Side-chain substitutions in a minibinder against an SGNH hydrolase-type esterase

The surface that the binder covers on this SGNH hydrolase-type esterase domain-containing protein consists mostly of loops, with short stretches of helix and strand. It displays tryptophans, prolines and a methionine among glycines and polar residues.

Target sequence: MKKIVLLGDSLTAGWGLATNQNWSDKLIAAHPDIEFINCGVPGDTTTGMLSRFKQQVLDQAPDAVVLFGGLNDLNWGTDISVVASNLNAMIAQSQHHGIQPILIVTSAIDPVGSLPMFGNRKDTVEAIRSAIKQLSQKHVEKLKAMYSSGENGLEIVDIYQTFEQYACERGYASLYQADGIHLSPLGAQLIYNALDEINW

Starting binder, 82 residues: MLSEEEKEELEDPRFLRFMFLFFSFMRKVSLIKKGNDRVTPEQVEEIFEEIREALREAGNYKALEILLKWREEFLELVERRR

Backbone model:
């Protein structure tokens, strides 16, 4: 039976969503012949993900690992290069152990809807959104260039672009819960649709 | 890179405390959902009360409304498990 680990934070754990609403639940339902292990931890950072990587990923010897993190790091103001370095380490370790890394590029936060969660400080929200954009458009491209070729090549699922394209036409509010950070059922559906395009 | 103003906001003890309390609340609710016996509903309610008071003191009523909704869902979870 093919085994896949989902390593991430509250967006992987499905915070605020009912059973069957998160993208992870949809993957499980669509692929009954695959064992998915959900290792989402609400509030976790890429440093936290890396600290549990051996136990939750390497020791499980999965065929693939889905990496979905970095949002909480950037919400705390962590340097983007640290986030990129942690992702680089997890991708490199995956490939070294014969595990295919699949990176979900994190979505931005709602520029208006997230304000209450950041003390209603627009400059803070804009700085976080700018950091997420730089991670997606600069650092992820470097990871892609380094790791996409060869056996167990890195697969990228670009949710940053998906959400920004949707928001350009329809606004941000429908993609998120009232906190402007966590996924609505629609946001989770869009992530699943993008993941469904991967050959599982 | 963060500006000096942005760095000062992230270093504000009240802001860091809000973020820590929200993370703690979410993690404890998640553990209870997964059947963890070492985390109790009382611990979640204690964190809720700390967040509520901090948000009220800050006048951040929109964040308080979001917290109250999360608490309502949590209380329904606890009742269904009894």
């Amino acid at each position: 039976m093919k085994k896949i680990v989902l390593l991430g934070d509250s967006l992987t754990a499905g915070w605020g969503l009912a059973t069957n609403q998160n993208w992870s639940d949809k993957l499980i339902a669509a692929h009954p012949d695959i064992e998915f292990i959900n290792c989402g931890v609400p509030g976790d950072t890429t440093t936290g993900m890396l600290s549990r990587f051996k136990q939750q990923v390497l020791d499980q010897a999965p065929d693939a690992v889905v990496l979905f993190g970095g949002l909480n790091d950037l919400n705390w103001g962590t340097d983007i290069s640290v986030v990129a370095s942690n992702l680089n380490a997890m991708i490199a370790q995956s490939q070294h152990h014969g595990i295919q890394p699949i990176l979900i590029v994190t979505s931005a936060i709602d520029p208006v809807g997230s304000l209450p969660m950041f003390g209603n400080r627009k400059d803070t929200v804009e700085a976080i959104r700018s950091a997420i954009k730089q991670l997606s458009q600069k650092h992820v491209e470097k990871l892609k260039a380094m790791y996409s070729s060869g056996e167990n090549g890195l697969e990228i699922v670009d949710i940053y672009q998906t959400f920004e394209q949707y928001a350009c036409e329809r606004g941000y509010a429908s993609l998120y819960q009232a906190d402007g950070i966590h996924l609505s059922p629609l946001g989770a559906q869009l992530i699943y649709n993008a993941l469904d395009e991967i050959n599982w | 890179m963060l500006s000096e103003e942005e760095k000062e906001e992230l270093e504000d003890p009240r802001f860091l405390r809000f973020m820590f309390l929200f993370f703690s609340f979410m993690r404890k609710v998640s553990l209870i959902k997964k059947g963890n016996d070492r985390v109790t509903p009382e611990q979640v309610e204690e964190i809720f009360e700390e967040i509520r008071e901090a948000l009220r003191e800050a006048g951040n009523y929109k964040a308080l409304e979001i917290l109250l909704k999360w608490r309502e869902e949590f209380l329904e979870l606890v009742e269904r498990r009894r």

Binder helix 2 runs past the target's W15, P42, W76 and M117, helix 4 meets P116, M117 and D179, and helix 1 lies near R121. All structures and binding outcomes described here are computed, and none is measured. Each round makes substitutions in the parent sequence, the best design up to that point.

Round 1. With K62S and I66F, the predicted affinity of the binder for the target falls. In helix 4, S62 still meets the target's P116, and F66 keeps the isoleucine's contacts with M117, A178 and D179, while binder F18 gains M117. The contacts do not explain the decline, and the starting sequence remains the parent.

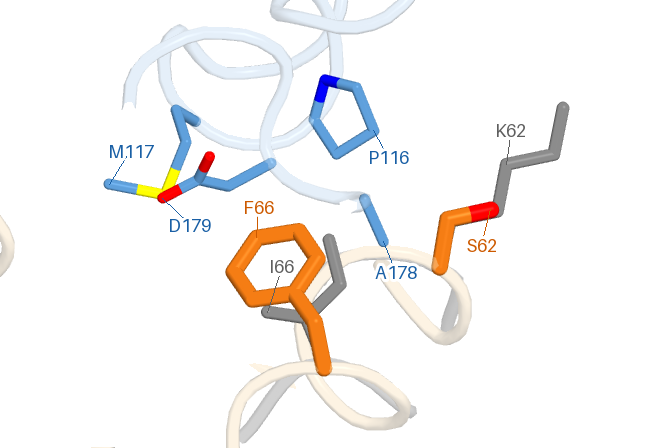
I66F and K62S beside target P116, M117, A178 and D179, with old side chains gray, new ones orange and target residues blue. Each close-up shows one of several predicted models, with close polar atoms joined by dashes; some don't hold up in repeat predictions, and the text doesn't count them.

Round 2. Given I66R and W70E, the variant is expected to fall far short of the parent sequence, and it has no reliable docked position. I66 lies against the target's M117, A178 and D179, and W70 against W15 and D179. Replacing both with charged residues probably removes too much nonpolar surface, and the glutamate may also repel D179.

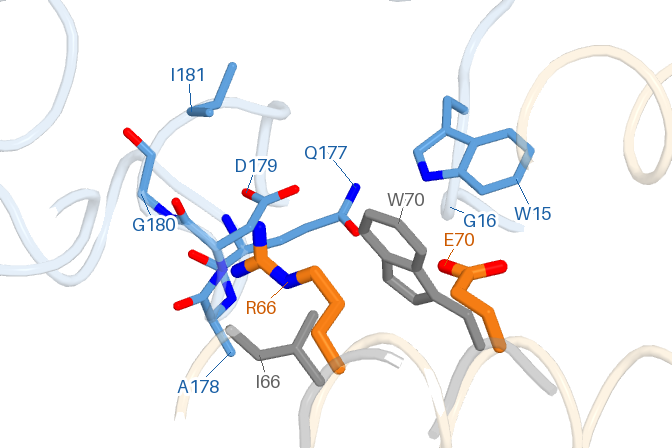
I66R and W70E, overlaid on the earlier pose, with target W15, Q177, A178 and D179.

Round 3. The computed verdict on M26V and R27K is greatly reduced binding. The model cannot place this variant with confidence. In helix 2 of the parent, M26 touches the target's W15 and H182, whereas R27 only grazes V41 and P42. Valine is shorter than methionine and less suited to a helix, making it the likelier cause, although lysine may contribute.

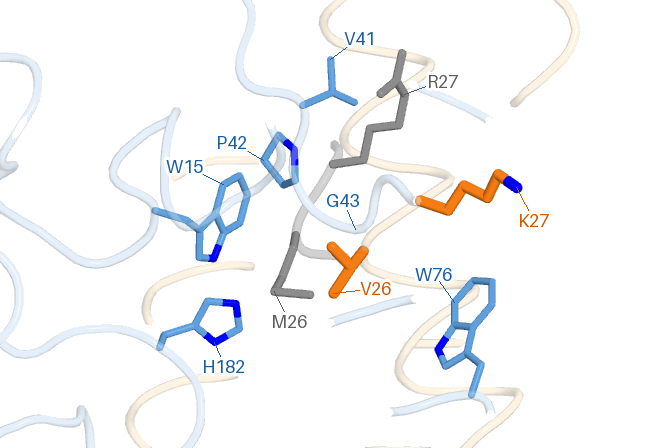
M26V and R27K with target W15, V41, P42 and H182.

Round 4. Modeling suggests that R27W and I66L greatly loosen binding, leaving the binder's placement uncertain. Tryptophan may be too bulky beside the target's V41 and P42, or leucine's different branching may fit poorly against M117, A178 and D179. The two effects cannot be separated.

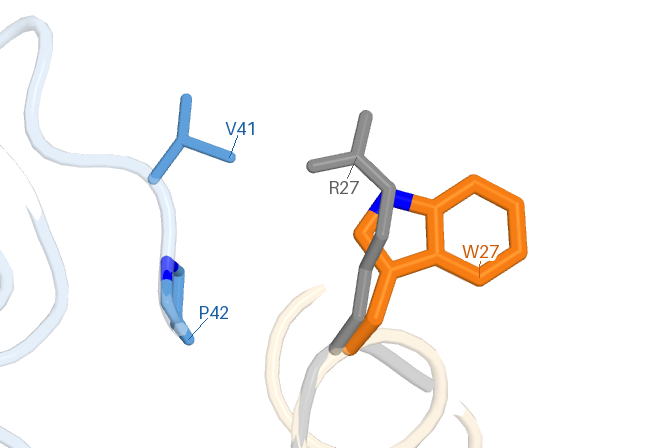
R27W, overlaid on the earlier pose, with target V41 and P42.

Round 5. For L16M and F20Y, the prediction is a neutral change, so the parent is kept. In helix 2, M16 rests against the target's W76 as leucine does, and Y20, like phenylalanine, only brushes it. Both substitutions largely preserve the side chain's character, which appears sufficient here.

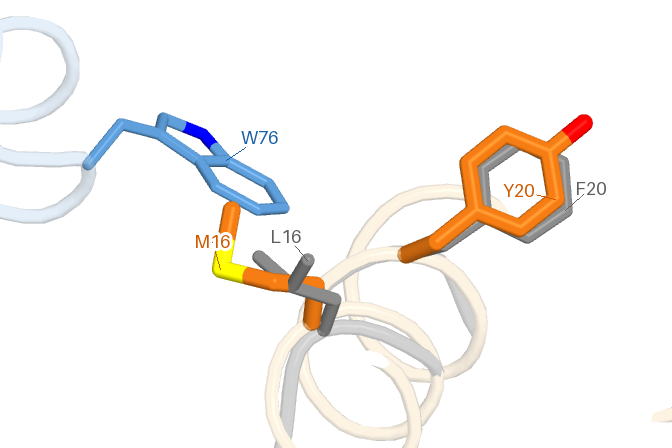
L16M and F20Y beside target W76.

Round 6. With M26F and S30H, predicted affinity stays about where it is, and neither substitution is adopted. F26 retains the target's W15 and H182 and adds P42, while H30 takes over the serine's contact with P42. There seems to be room for rings along this part of helix 2, though the pair brings no net benefit.

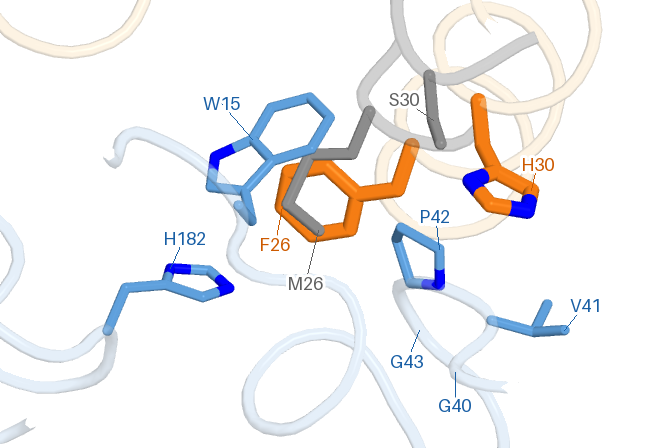
M26F and S30H with target W15, P42 and H182.

Round 7. Given F22D and F23R, the variant is expected to bind far less well than the parent, and no dependable complex emerges. In the middle of helix 2, F22 covers the target's M117, and F23 lies against G43 and W76. Charges in place of these rings would plausibly be costly to bury.

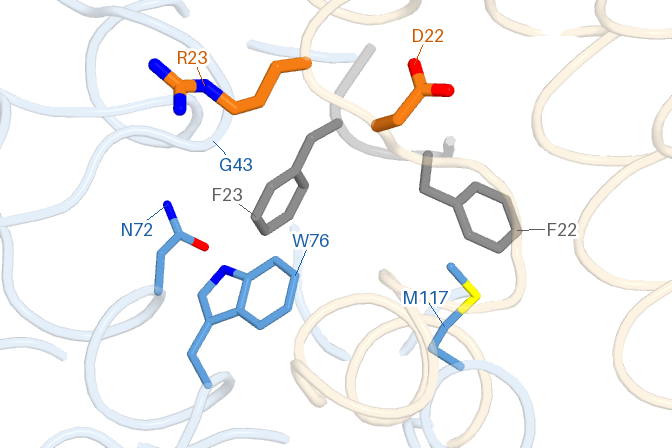
F23R and F22D, overlaid on the earlier pose, with target G43, N72, W76 and M117.

Round 8. The computed verdict on M19K and N60Q is improved binding. K19 keeps the methionine's contact with the target's W76 and adds a hydrogen bond to the backbone of N75. Lysine may suit this site because its hydrocarbon stem can lie along the ring while its amine reaches a carbonyl. In a binder loop, Q60 exchanges the asparagine's hydrogen bond to the P116 backbone for contact with G119. Binder L10, F18 and F22 also gain contacts with T124, M117 and H182, respectively. Neither substitution can be credited alone, and both enter the parent sequence.

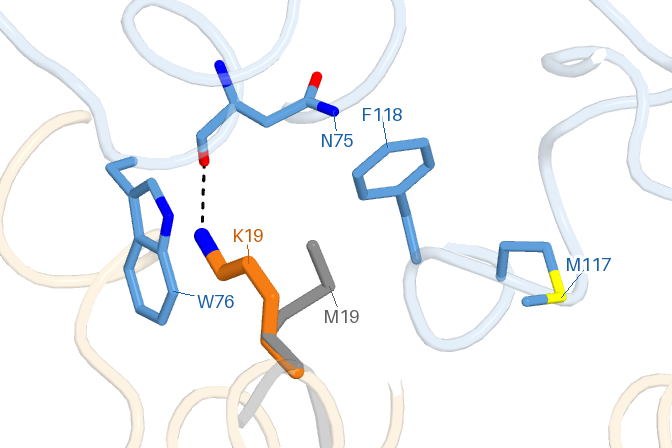
M19K with target N75, W76, M117 and F118.

Round 9. The model suggests that L10W and S30K loosen binding severely, and it finds no convincing arrangement for the complex. In the parent, L10 of helix 1 touches the target's T124, and S30 touches P42. Tryptophan could crowd the first site. At the second, size alone is a poor explanation, given the earlier histidine, but lysine's charge could be unfavorable.

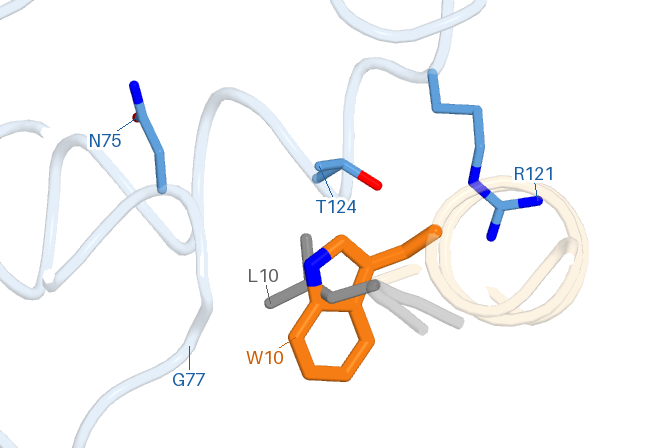
L10W, overlaid on the earlier pose, with target G77, R121 and T124.

Round 10. For M26I and S30G, the prediction is a large setback. I26 holds the target's W15 but loses H182, and G30 only skims W15 and P42. Binder L2, F22 and L67 also lose A127, H182 and M117, respectively. Together with the valine and phenylalanine variants, this suggests that position 26 needs reach and accepts β-branching poorly, although glycine may also destabilize the helix.

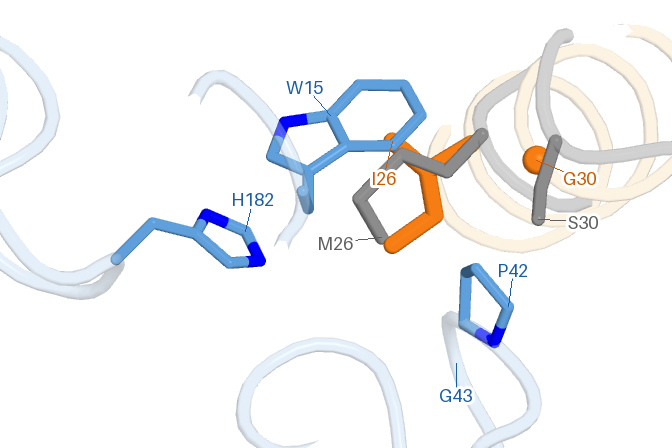
M26I and S30G with target W15, P42 and H182.

Round 11. With F18L and A63E, predicted affinity falls sharply and the docking becomes unreliable. F18 in helix 2 touches the target's M117, and A63 in helix 4 sits against P116. Leucine may cover the methionine less fully, while glutamate would bring bulk and charge to a close nonpolar contact.

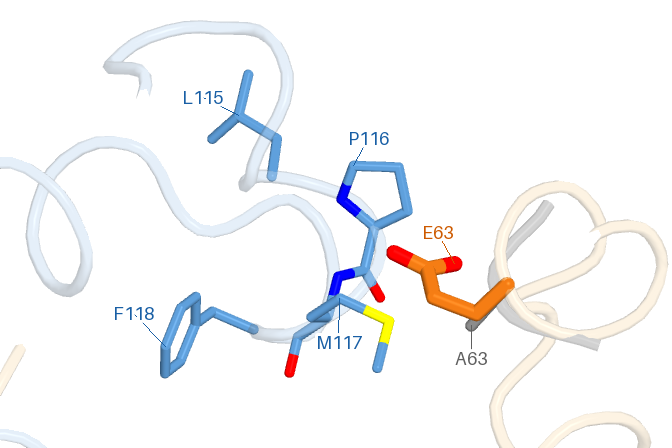
A63E, overlaid on the earlier pose, with target L115, P116, M117 and F118.

Round 12. Given F22L and I66K, the variant is expected to fall well below the parent, with no trustworthy binding geometry. F22 bridges the target's M117 and H182, which a smaller leucine may fail to do. I66 meets A178 and D179, and any attraction between lysine and that aspartate seems insufficient to offset the pair's costs.

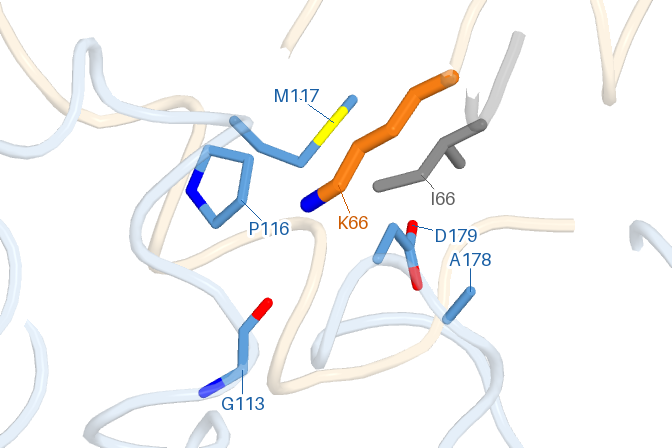
I66K, overlaid on the earlier pose, with target P116, M117, A178 and D179.

Round 13. The computed verdict on L10V and F25V is much weaker binding, and the model cannot settle on a placement. The parent's L10 touches the target's T124, and F25 in helix 2 leans on W15. Two short, β-branched side chains probably thin these contacts and may weaken their helices.

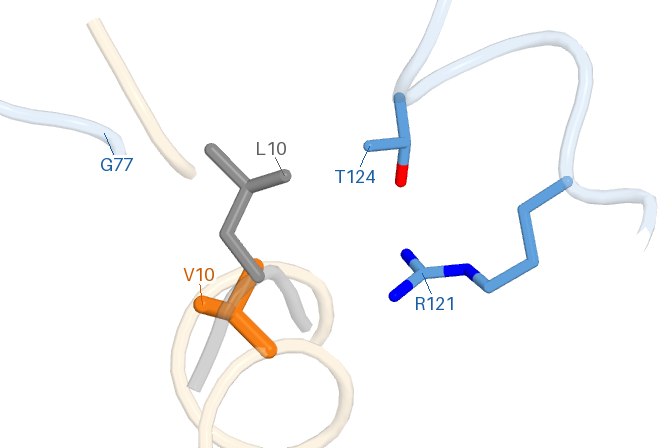
L10V with target G77, R121 and T124.

Round 14. The modeled complex suggests that L2H and F23Y leave binding essentially unchanged. Y23 preserves the ring's contacts with the target's G43, N72 and W76 and adds hydrogen bonds to N72 and N75. Near the binder's N-terminus, H2 loses the leucine's contacts with G77 and A127. Elsewhere, binder E9, F15 and F20 gain interactions, while L10 and L67 lose them. Gains and losses may cancel, and the parent is retained.

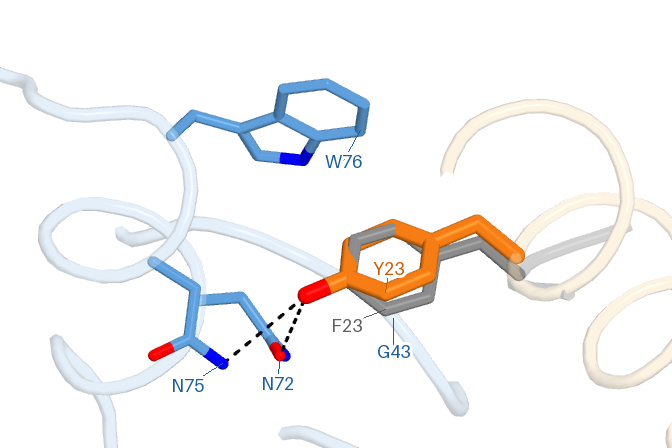
F23Y with target G43, N72, N75 and W76.

Round 15. For E9D and Q43E, the prediction is an improvement. In helix 1, E9 forms a salt bridge with the target's R121 but also lies near the like charge of D123. The shorter D9 gives up both and only grazes R121. Binder position 43, in helix 3, has no persistent target contact before or after. Relief of repulsion is a possible explanation, but the contacts leave the cause open. Both substitutions are carried forward.

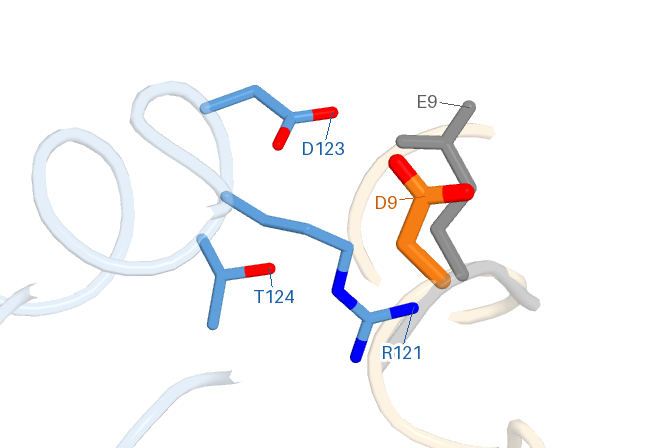
E9D with target R121, D123 and T124.

Round 16. With F15L and W70Y, predicted affinity rises. In helix 2, L15 meets the target's G119, whereas phenylalanine touches M117 and F118. Y70 keeps the tryptophan's contact with W15 and hydrogen bond to Q177, and now hydrogen-bonds to D179 as well. A ring tipped with a hydroxyl plausibly suits this mixed aromatic and polar site. Binder K33 gains a hydrogen bond to the L17 backbone, I66 regains M117, and A63 loses P116. The gain belongs to the pair, and both join the parent sequence.

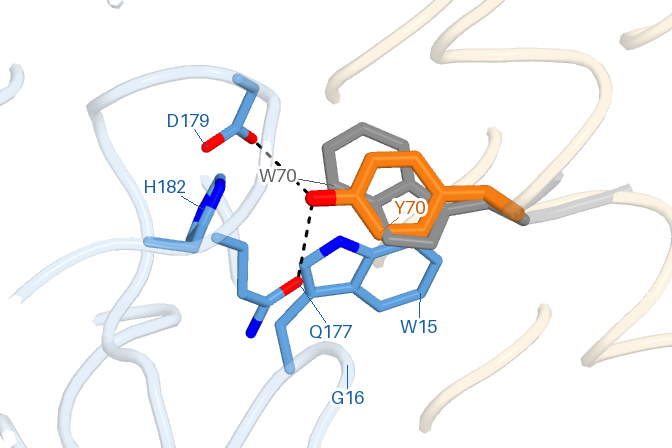
W70Y with target W15, Q177, D179 and H182.

Round 17. Given L16P and E73Q, the variant is expected to bind much more weakly than the parent. Before and after, binder position 16 only brushes the target's W76, and position 73 in helix 4 only brushes G16. However, binder F22 loses H182, K33 loses its bond to L17, and Q60 loses G119. Since methionine appears tolerated at 16, distortion of helix 2 by proline is a reasonable, though unconfirmed, explanation.

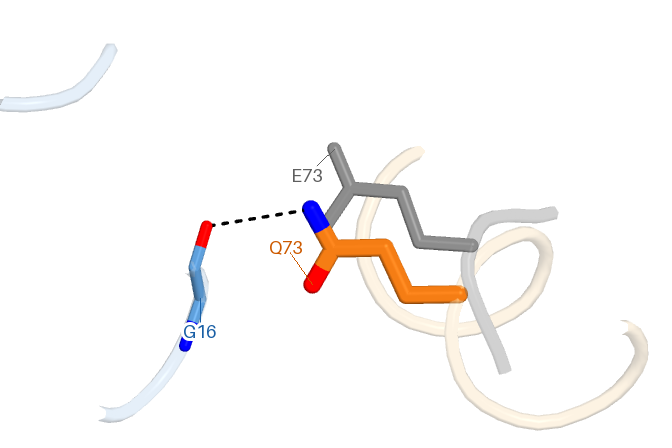
E73Q beside target G16.

Round 18. The computed verdict on S30D and L77V is sharply reduced binding, with no well-defined complex. S30 touches the target's P42, where a carboxylate could be poorly solvated. L77 in helix 4 makes no lasting target contact, so any effect of valine probably acts through the binder's own fold. The parent is retained.

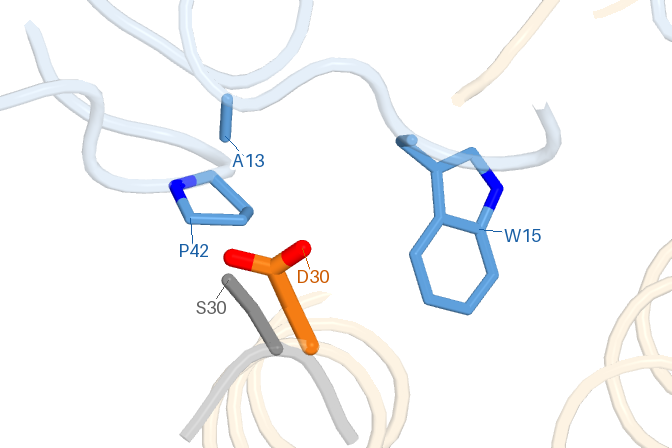
S30D, overlaid on the earlier pose, with target A13, W15 and P42.

The best design is the one from round 16, carrying E9D, F15L, M19K, Q43E, N60Q and W70Y. Its interface is modeled with confidence, and it is predicted to bind far better than the starting design.

Final sequence: MLSEEEKEDLEDPRLLRFKFLFFSFMRKVSLIKKGNDRVTPEEVEEIFEEIREALREAGQYKALEILLKYREEFLELVERRR

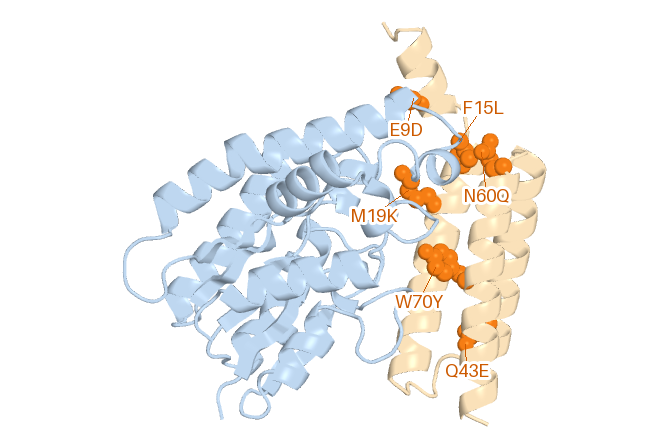
The final complex, with the target pale blue, the binder pale orange and side chains that differ from the start shown as orange spheres.

Because the substitutions come in pairs, preferences at single positions remain inferences. The predictions favor a nonpolar core on binder helix 2: phenylalanine at 18 and 22 against the target's M117, an aromatic ring at 23 against G43 and W76, and one at 25 against W15. Position 26 appears to need methionine or phenylalanine to span W15 and H182. Beside P42, they favor keeping R27, with serine or histidine at 30. In helix 4, they favor isoleucine at 66, since every variant replacing it fares worse.

Around this core, the predictions favor side chains that combine nonpolar contact with hydrogen bonding, namely K19 at the target's W76 and N75, and Y70 at W15, Q177 and D179. These are accompanied by L15 and Q60 near G119, and by D9 and E43, whose roles are unclear. They disfavor variants that put charges at binder positions 22, 23, 30, 63, 66 or 70, short β-branched residues at 25 or 26, or proline or glycine within helix 2.